The target is a TerB family tellurite resistance protein from Cytophagales, or possibly one domain of it. Its binding site is almost entirely helical and mixes hydrophobic patches with charged side chains.

Target sequence: MSEEILRLVHQAHALTEQSAATETDYWQRKKMILADLSLHLVQAALRQERPDAQELKRYLFSVLTVADGFLDDVELKPMAEVLLRAATPGQLPQ

The binder is a nanobody, which starts as: DVQLQESGGGLVQAGGSLRLSCAASGSISSLFDIGWWRQAPGKEREFVARILFGRITDLADSVKGRFTISIDSAENTLALQMNRLKPEDTAVYYCFALDTGLYWGQGTQVTVSS

A model of the two together, with the target as the first chain:
């Protein structure tokens, strides 16, 4: 089941990656970037029996920072910063 | 571990330009995510620009059309070309890299006078 899902996601990711790299409309490009990162997150969730924590944090950080641009009533940047600190304890810009 | 060092900050008049550079200890083009965040006094850090998977550029809405982000593979540096600068762009600019963890440079001050 996971192997077939990963095969289908790989095919979809090839399309979203191409769109994200070549799209010229600003908001359509942002949308394709969000879609592409979401497919990476599915891969991270299914690639191993226990998903790699650092990989999940990387994709969640990137998803939150893109998604923030689409939300008017919720600020996601503080959440992304929490993930930032948790991923590299003691490595904070001062 | 990735070590990052910013350079190119300074004082510039509104409407002017600056080019920031970020040198990295490892291959920049192989990083998952590399880019720039900034922090103005009394404000939270703000995303500016990034390159995902070495090829997909992503810019904040506030800087689109004015800033350009690029990788110089020969110099192994990340560049941020900032044009038509505004006083609102005044901030400490931090290079960041996402690899095995999140890594930050020390920051470089950009001050835009009116």
């Amino acid at each position: 089941m996971s192997e077939e899902i990963l095969r289908l996601v790989h095919q979809a990711h090839a399309l979203t990656e191409q769109s994200a790299a070549t799209e010229t409309d600003y908001w359509q490009r942002k949308k394709m970037i969000l879609a592409d990162l979401s497919l990476h997150l599915v891969q991270a969730a299914l690639r191993q029996e226990r998903p790699d924590a650092q990989e999940l944090k990387r994709y969640l950080f990137s998803v939150l920072t893109v998604a923030d641009g689409f939300l008017d009533d919720v600020e996601l940047k503080p959440m992304a910063e929490v993930l930032l600190r948790a991923a590299t304890p003691g490595q904070l810009p001062q | 571990d990735v070590q990052l060092q910013e350079s190119g900050g300074g004082l510039v008049q509104a409407g002017g330009s600056l080019r920031l550079s970020c040198a990295a200890s490892g291959s920049i083009s192989s990083l998952f995510d590399i880019g720039w965040w900034r922090q103005a006094p009394g404000k939270e850090r703000e995303f500016v620009a990034r390159i995902l998977f070495g090829r997909i550029t992503d810019l904040a809405d506030s800087v689109k059309g004015r800033f350009t982000i690029s990788i110089d593979s020969a110099e192994n540096t990340l560049a941020l070309q900032m044009n038509r600068l505004k006083p609102e762009d005044t901030a400490v600019y931090y290079c960041f890299a996402l690899d095995t963890g999140l890594y930050w440079g020390q920051g470089t001050q950009v001050t835009v006078s009116s």

Residues are numbered sequentially along each chain, not by an antibody scheme. All structures and outcomes here are computed predictions, with nothing measured in a lab.

## Variant 1: Y103K

Binder Y103, in CDR3, has no steady contact with the target. Does a lysine there matter?

The variant ranks lower than the start and is dropped. It cannot be placed reliably on the target, and the contacts do not explain why.

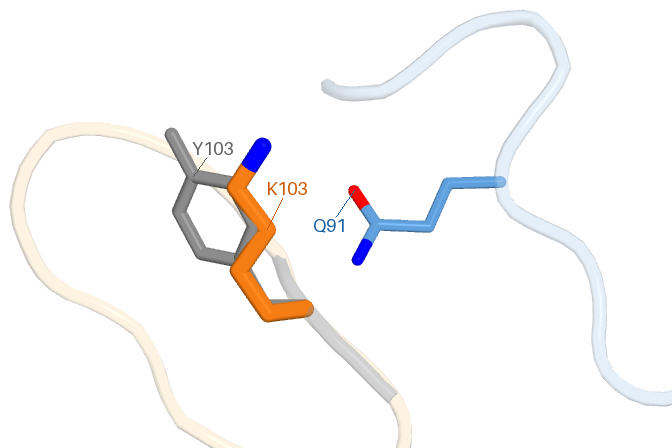
Y103K is overlaid on the earlier pose near target Q91, with the old side chain gray, the new one orange and the target blue. In every panel, a dashed line is a polar contact in that particular model; some don't hold up in repeat predictions, and the text doesn't count them.

## Variant 2: I56Y

In CDR2, binder I56 rests against target E17, A20, A21 and I33. How does a tyrosine fare there?

It makes a poorer predicted binder, so I56 stays. No dependable binding mode emerges, perhaps because the ring is too large for the space beside the two alanines.

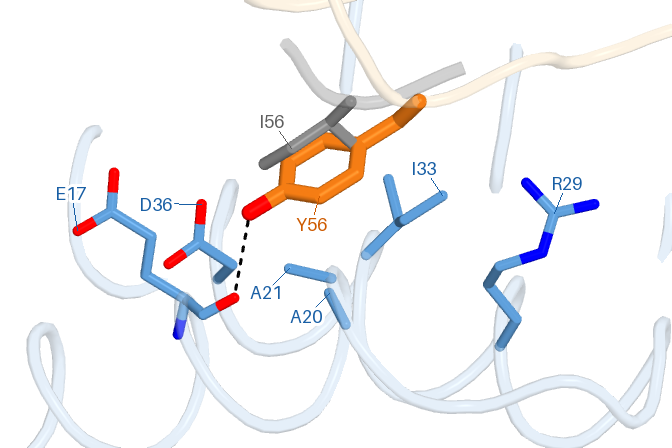
I56Y is shown with target E17, A20, A21 and I33.

## Variant 3: I56L

What if the same isoleucine, against the same patch, becomes its isomer leucine?

This variant is also predicted to bind more weakly and is set aside, its placement uncertain. Size and hydrophobicity hardly change, so shape may matter: isoleucine branches closer to the backbone than leucine does.

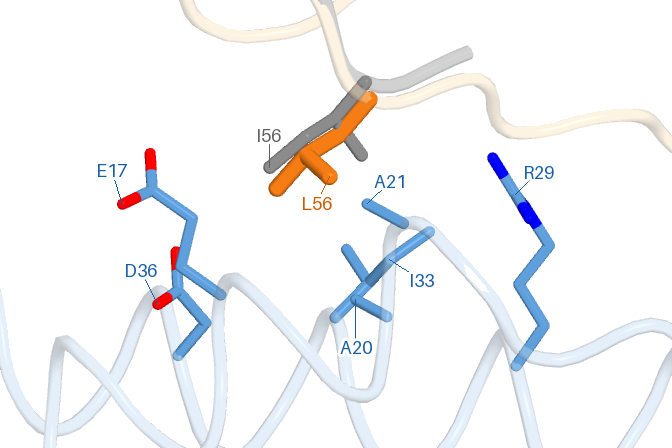
I56L is shown among target E17, A20, A21 and I33.

## Variant 4: T57A and Y103R

Binder T57, in CDR2, hydrogen-bonds to target R29 through both backbone and side chain, while binder Y103 has no steady partner. What do alanine at 57 and arginine at 103 do together?

The variant ranks about the same and is not kept. A57 retains the backbone bond, and R103 only grazes target A87 and P89. The threonine hydroxyl looks dispensable, and positive charge alone seems an unlikely explanation for Y103K.

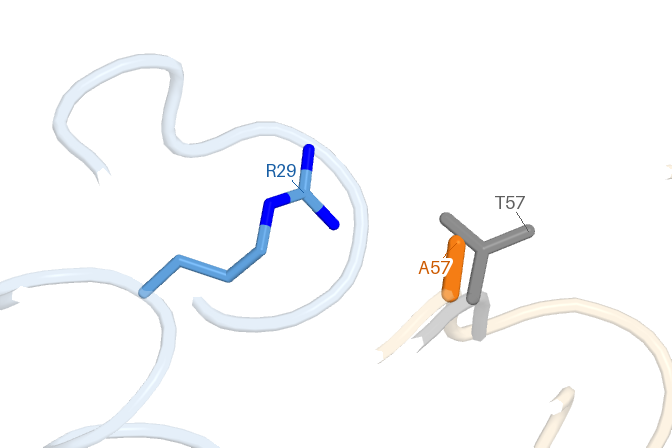
T57A is shown beside target R29.

## Variant 5: D33E

In CDR1, binder D33 hydrogen-bonds to target S62. What comes of lengthening it by one carbon, to glutamate?

The variant is predicted to bind more tightly and becomes the best design so far. E33 keeps the bond and also meets target F61, while binder W37 shifts from F61 to target K77 and binder R50 stops packing against S62. The extra reach may suit this spot better.

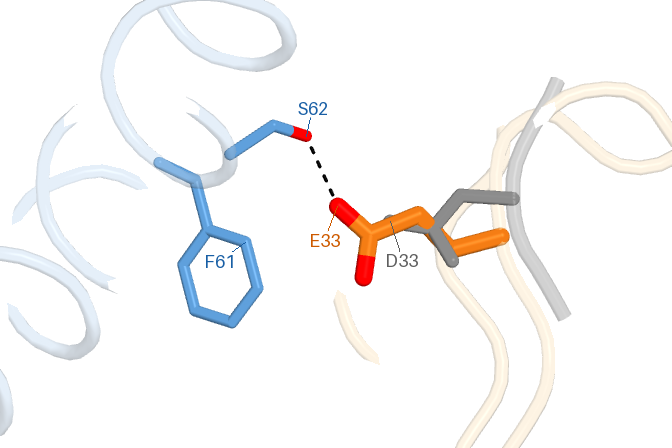
D33E is shown with target F61 and S62.

## Variant 6: F96I and L102F

In CDR3, binder F96 only brushes target F61, and binder L102 lies against target F61 and L84. What happens when 96 becomes isoleucine and 102 phenylalanine?

The pair ranks higher, and both edits are carried forward. I96 has no steady contact, but F102 spreads across target K57, R58, F61, L84, A87 and T88. Among nearby shifts, binder W37 regains F61 as binder E33 loses it, and binder F47 meets target T65. The broad ring plausibly fills this patch better, though neither edit is tested alone.

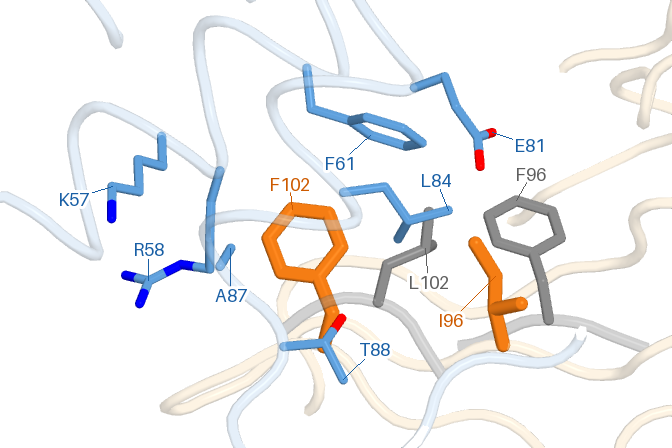
L102F and F96I are shown with target K57, R58, F61, L84, A87 and T88.

## Variant 7: F102R

Binder F102 now covers the patch around target F61 and L84, bordered by K57 and R58. How does arginine do in its place?

It ranks far lower, so F102 stays. The complex no longer has a clear predicted arrangement. A positive charge is probably ill suited to a hydrophobic surface with two positive neighbours.

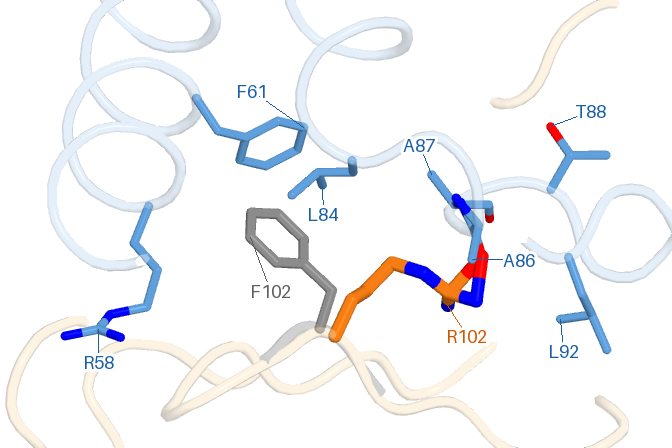
F102R is shown with target R58, F61, L84, A87 and T88.

## Variant 8: L52K and F102L

Binder L52, in CDR2, lightly touches target I33, L37 and S62, while F102 sits on the target's F61 patch. What follows from lysine at 52 and a return to leucine at 102?

The result is a far poorer predicted binder with no reliable placement, and it is discarded. Earlier designs tolerate L102, which casts suspicion on a lysine near hydrophobic residues, but the two effects cannot be separated.

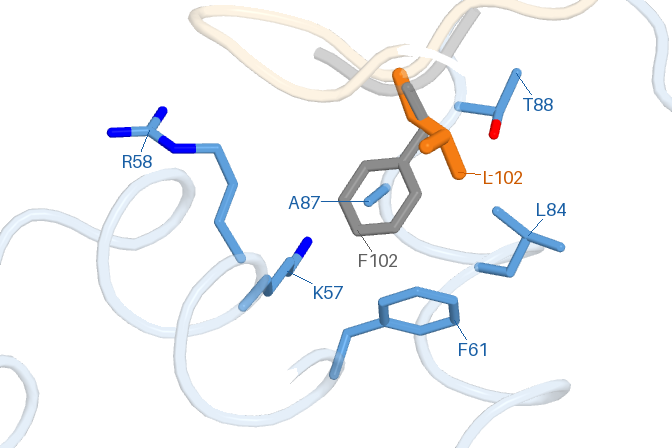
F102L is overlaid on the earlier pose with target K57, R58, F61 and L84.

## Variant 9: Y103W

Binder Y103 still lacks a steady target contact. Does the larger ring of tryptophan change anything?

Predicted binding is about level, and tyrosine is retained. W103 finds no lasting partner either, which likely explains why its extra surface adds nothing.

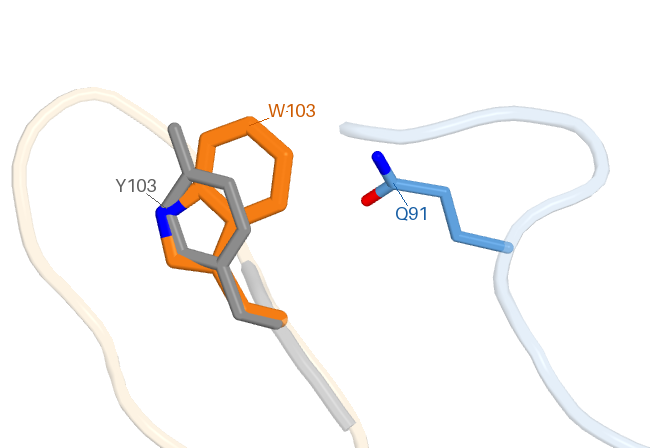
Y103W is shown near target Q91.

## Variant 10: F32I

In CDR1, binder F32 leans on target R58 and Y59. What is the effect of exchanging it for isoleucine?

The ranking hardly moves, and the edit is left behind. I32 touches the same residues, while the backbone bond of binder T100 switches from target Q54 to R58. A hydrophobic side chain without a ring seems sufficient here.

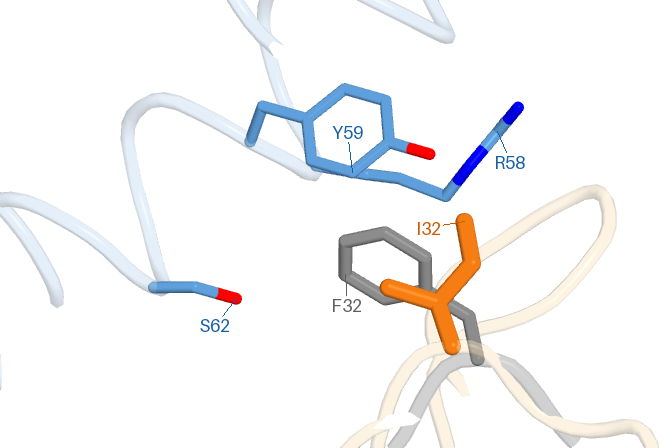
F32I is shown with target R58, Y59 and S62.

## Variant 11: D99F

Binder D99, in CDR3, hydrogen-bonds through its backbone to target R58. What if this small acid becomes a bulky phenylalanine?

The variant is predicted to bind about as tightly, and D99 stays. F99 makes the same bond, although binder T100 loses its bond to target Q54. A contact made by the backbone presumably depends little on the side chain.

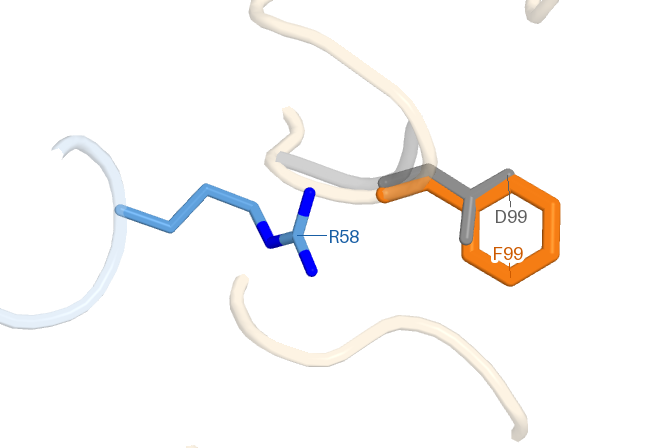
D99F is shown beside target R58.

## Variant 12: E33V and I56K

Binder E33 bonds to target S62, and binder I56 nestles against target A20, A21 and I33. How does the design respond to valine at 33 and lysine at 56?

It is predicted to bind far more weakly, and both edits are dropped. Its position on the target is unresolved. Valine cannot make a side-chain hydrogen bond, and lysine brings charge to a largely nonpolar patch, so either or both could be responsible.

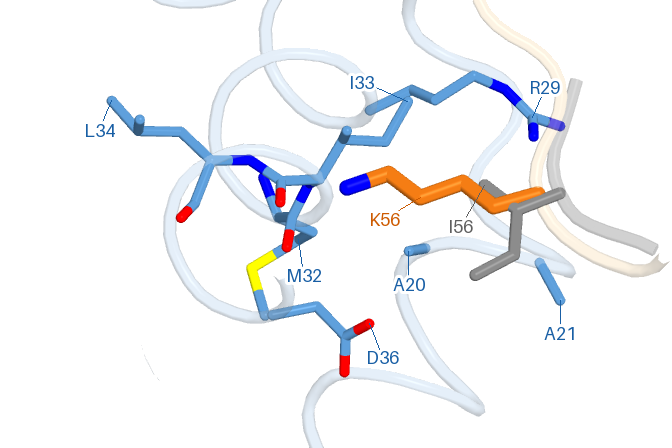
I56K is overlaid on the earlier pose with target A20, A21 and I33.

## Variant 13: E33Q

Binder E33 reaches target S62 with a charged carboxylate. What does glutamine, a neutral amide of similar length, do instead?

It gives a better predicted binder, now the best design so far. Q33 keeps the bond to S62. Elsewhere, binder E44 gains contact with target P78, while binder R50 loses its packing on S62 and binder T100 its bond to target Q54. Across aspartate, glutamate and glutamine, reach and hydrogen bonding appear to count, and a neutral group may be easier to shield from water.

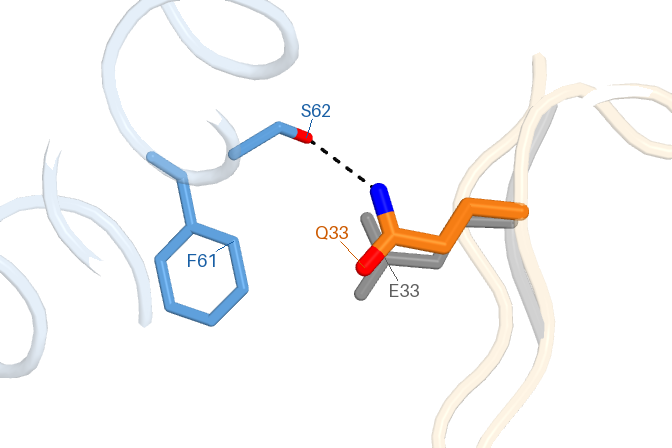
E33Q is shown with target F61 and S62.

## Variant 14: F32L and Y103S

Binder F32 now contacts target R58, Y59 and S62, and binder Y103 skims target T88. Do the smaller leucine at 32 and serine at 103 make a difference?

The variant ranks about level, and neither edit is adopted. L32 keeps only Y59, and S103 still skims T88. Neither position appears to need its aromatic ring.

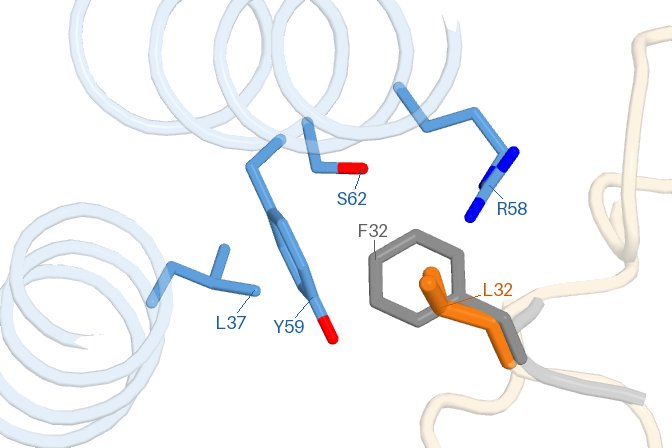
F32L is shown with target L37, R58, Y59 and S62.

## Variant 15: F53G and T57Y

In CDR2, binder F53 lies against target L37 and H40, and binder T57 bonds to target R29. What results from glycine at 53 and tyrosine at 57?

This variant is predicted to bind more tightly, and both edits are kept. G53 has no steady contact, and Y57 holds only the backbone bond to R29. Binder F32 now reaches target H40, binder R55 meets target A21 and binder E44 meets target K77, while binder R50 loses its bond to the target's S62 backbone. Glycine might let the loop settle differently, but neither edit can be credited alone.

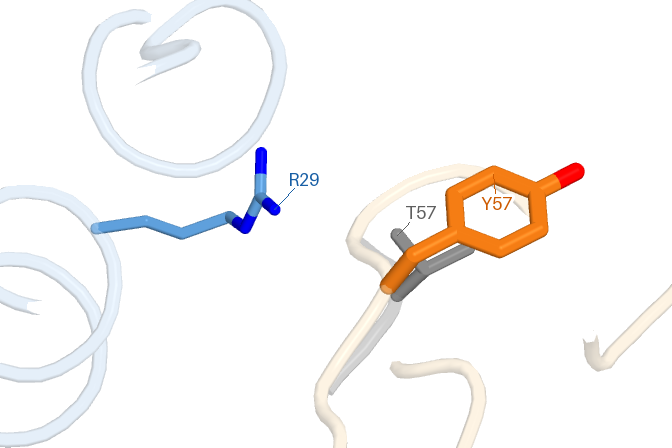
T57Y is shown beside target R29.

## Variant 16: R50N and L52E

Also in CDR2, binder R50 hydrogen-bonds to target T65, and binder L52 sits at the edge of target I33 and L37. How do asparagine at 50 and glutamate at 52 fare?

They rank far lower and are not kept. The variant has no trustworthy predicted position on the target. Asparagine may be too short to reach T65, and glutamate may be poorly suited to its hydrophobic neighbours, but their shares are unknown.

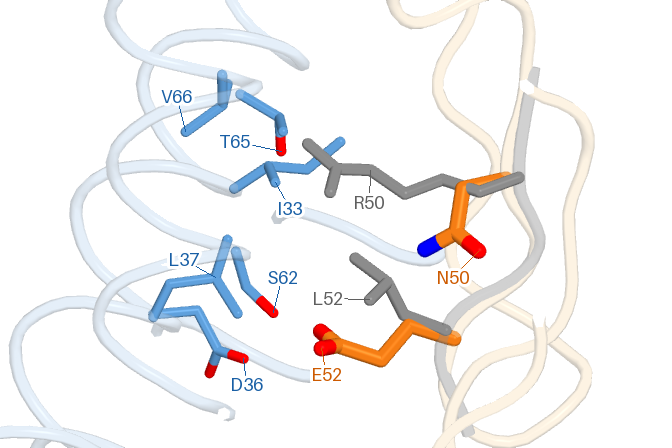
R50N and L52E are overlaid on the earlier pose with target I33, L37, S62 and T65.

## The resulting design

Variant 15 is the best overall. It carries D33Q, F53G, T57Y, F96I and L102F, ranks far higher than the start and has a confidently predicted interface.

Its sequence is: DVQLQESGGGLVQAGGSLRLSCAASGSISSLFQIGWWRQAPGKEREFVARILGGRIYDLADSVKGRFTISIDSAENTLALQMNRLKPEDTAVYYCIALDTGFYWGQGTQVTVSS

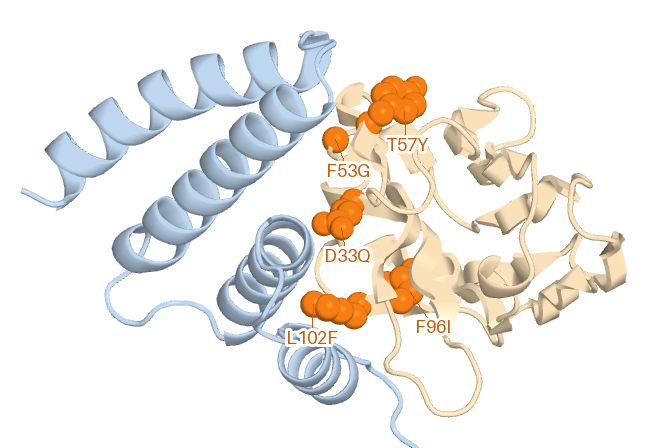
The final complex is shown with the target pale blue, the binder pale orange and the side chains that differ from the start as orange spheres.

## What this target wants

The predictions favor a binder that covers two largely hydrophobic patches. Around target F61 and L84, they favor phenylalanine at binder 102, introduced together with I96 and flanked by binder W37, L98 and W104. At target A20, A21 and I33, they favor isoleucine at binder 56, where even leucine ranks lower.

Polar contacts complete the modelled interface. Glutamine is the best side chain tried at binder 33 for bonding to target S62, and binder R50 bonds to target T65. Binder R45, R55 and D58 form salt bridges with target E81, E17 and K30 respectively, though no edit tests them. Binder 57 and 99 bond through the backbone and accept quite different side chains, while 32 accepts each hydrophobic residue tried. Glycine at 53 is favored when paired with tyrosine at 57.

The predictions argue against arginine at binder 102, a differently shaped residue at 56 and, for unclear reasons, lysine at the otherwise tolerant 103. Charge at binder 52 also looks worth avoiding, although that evidence comes only from paired edits.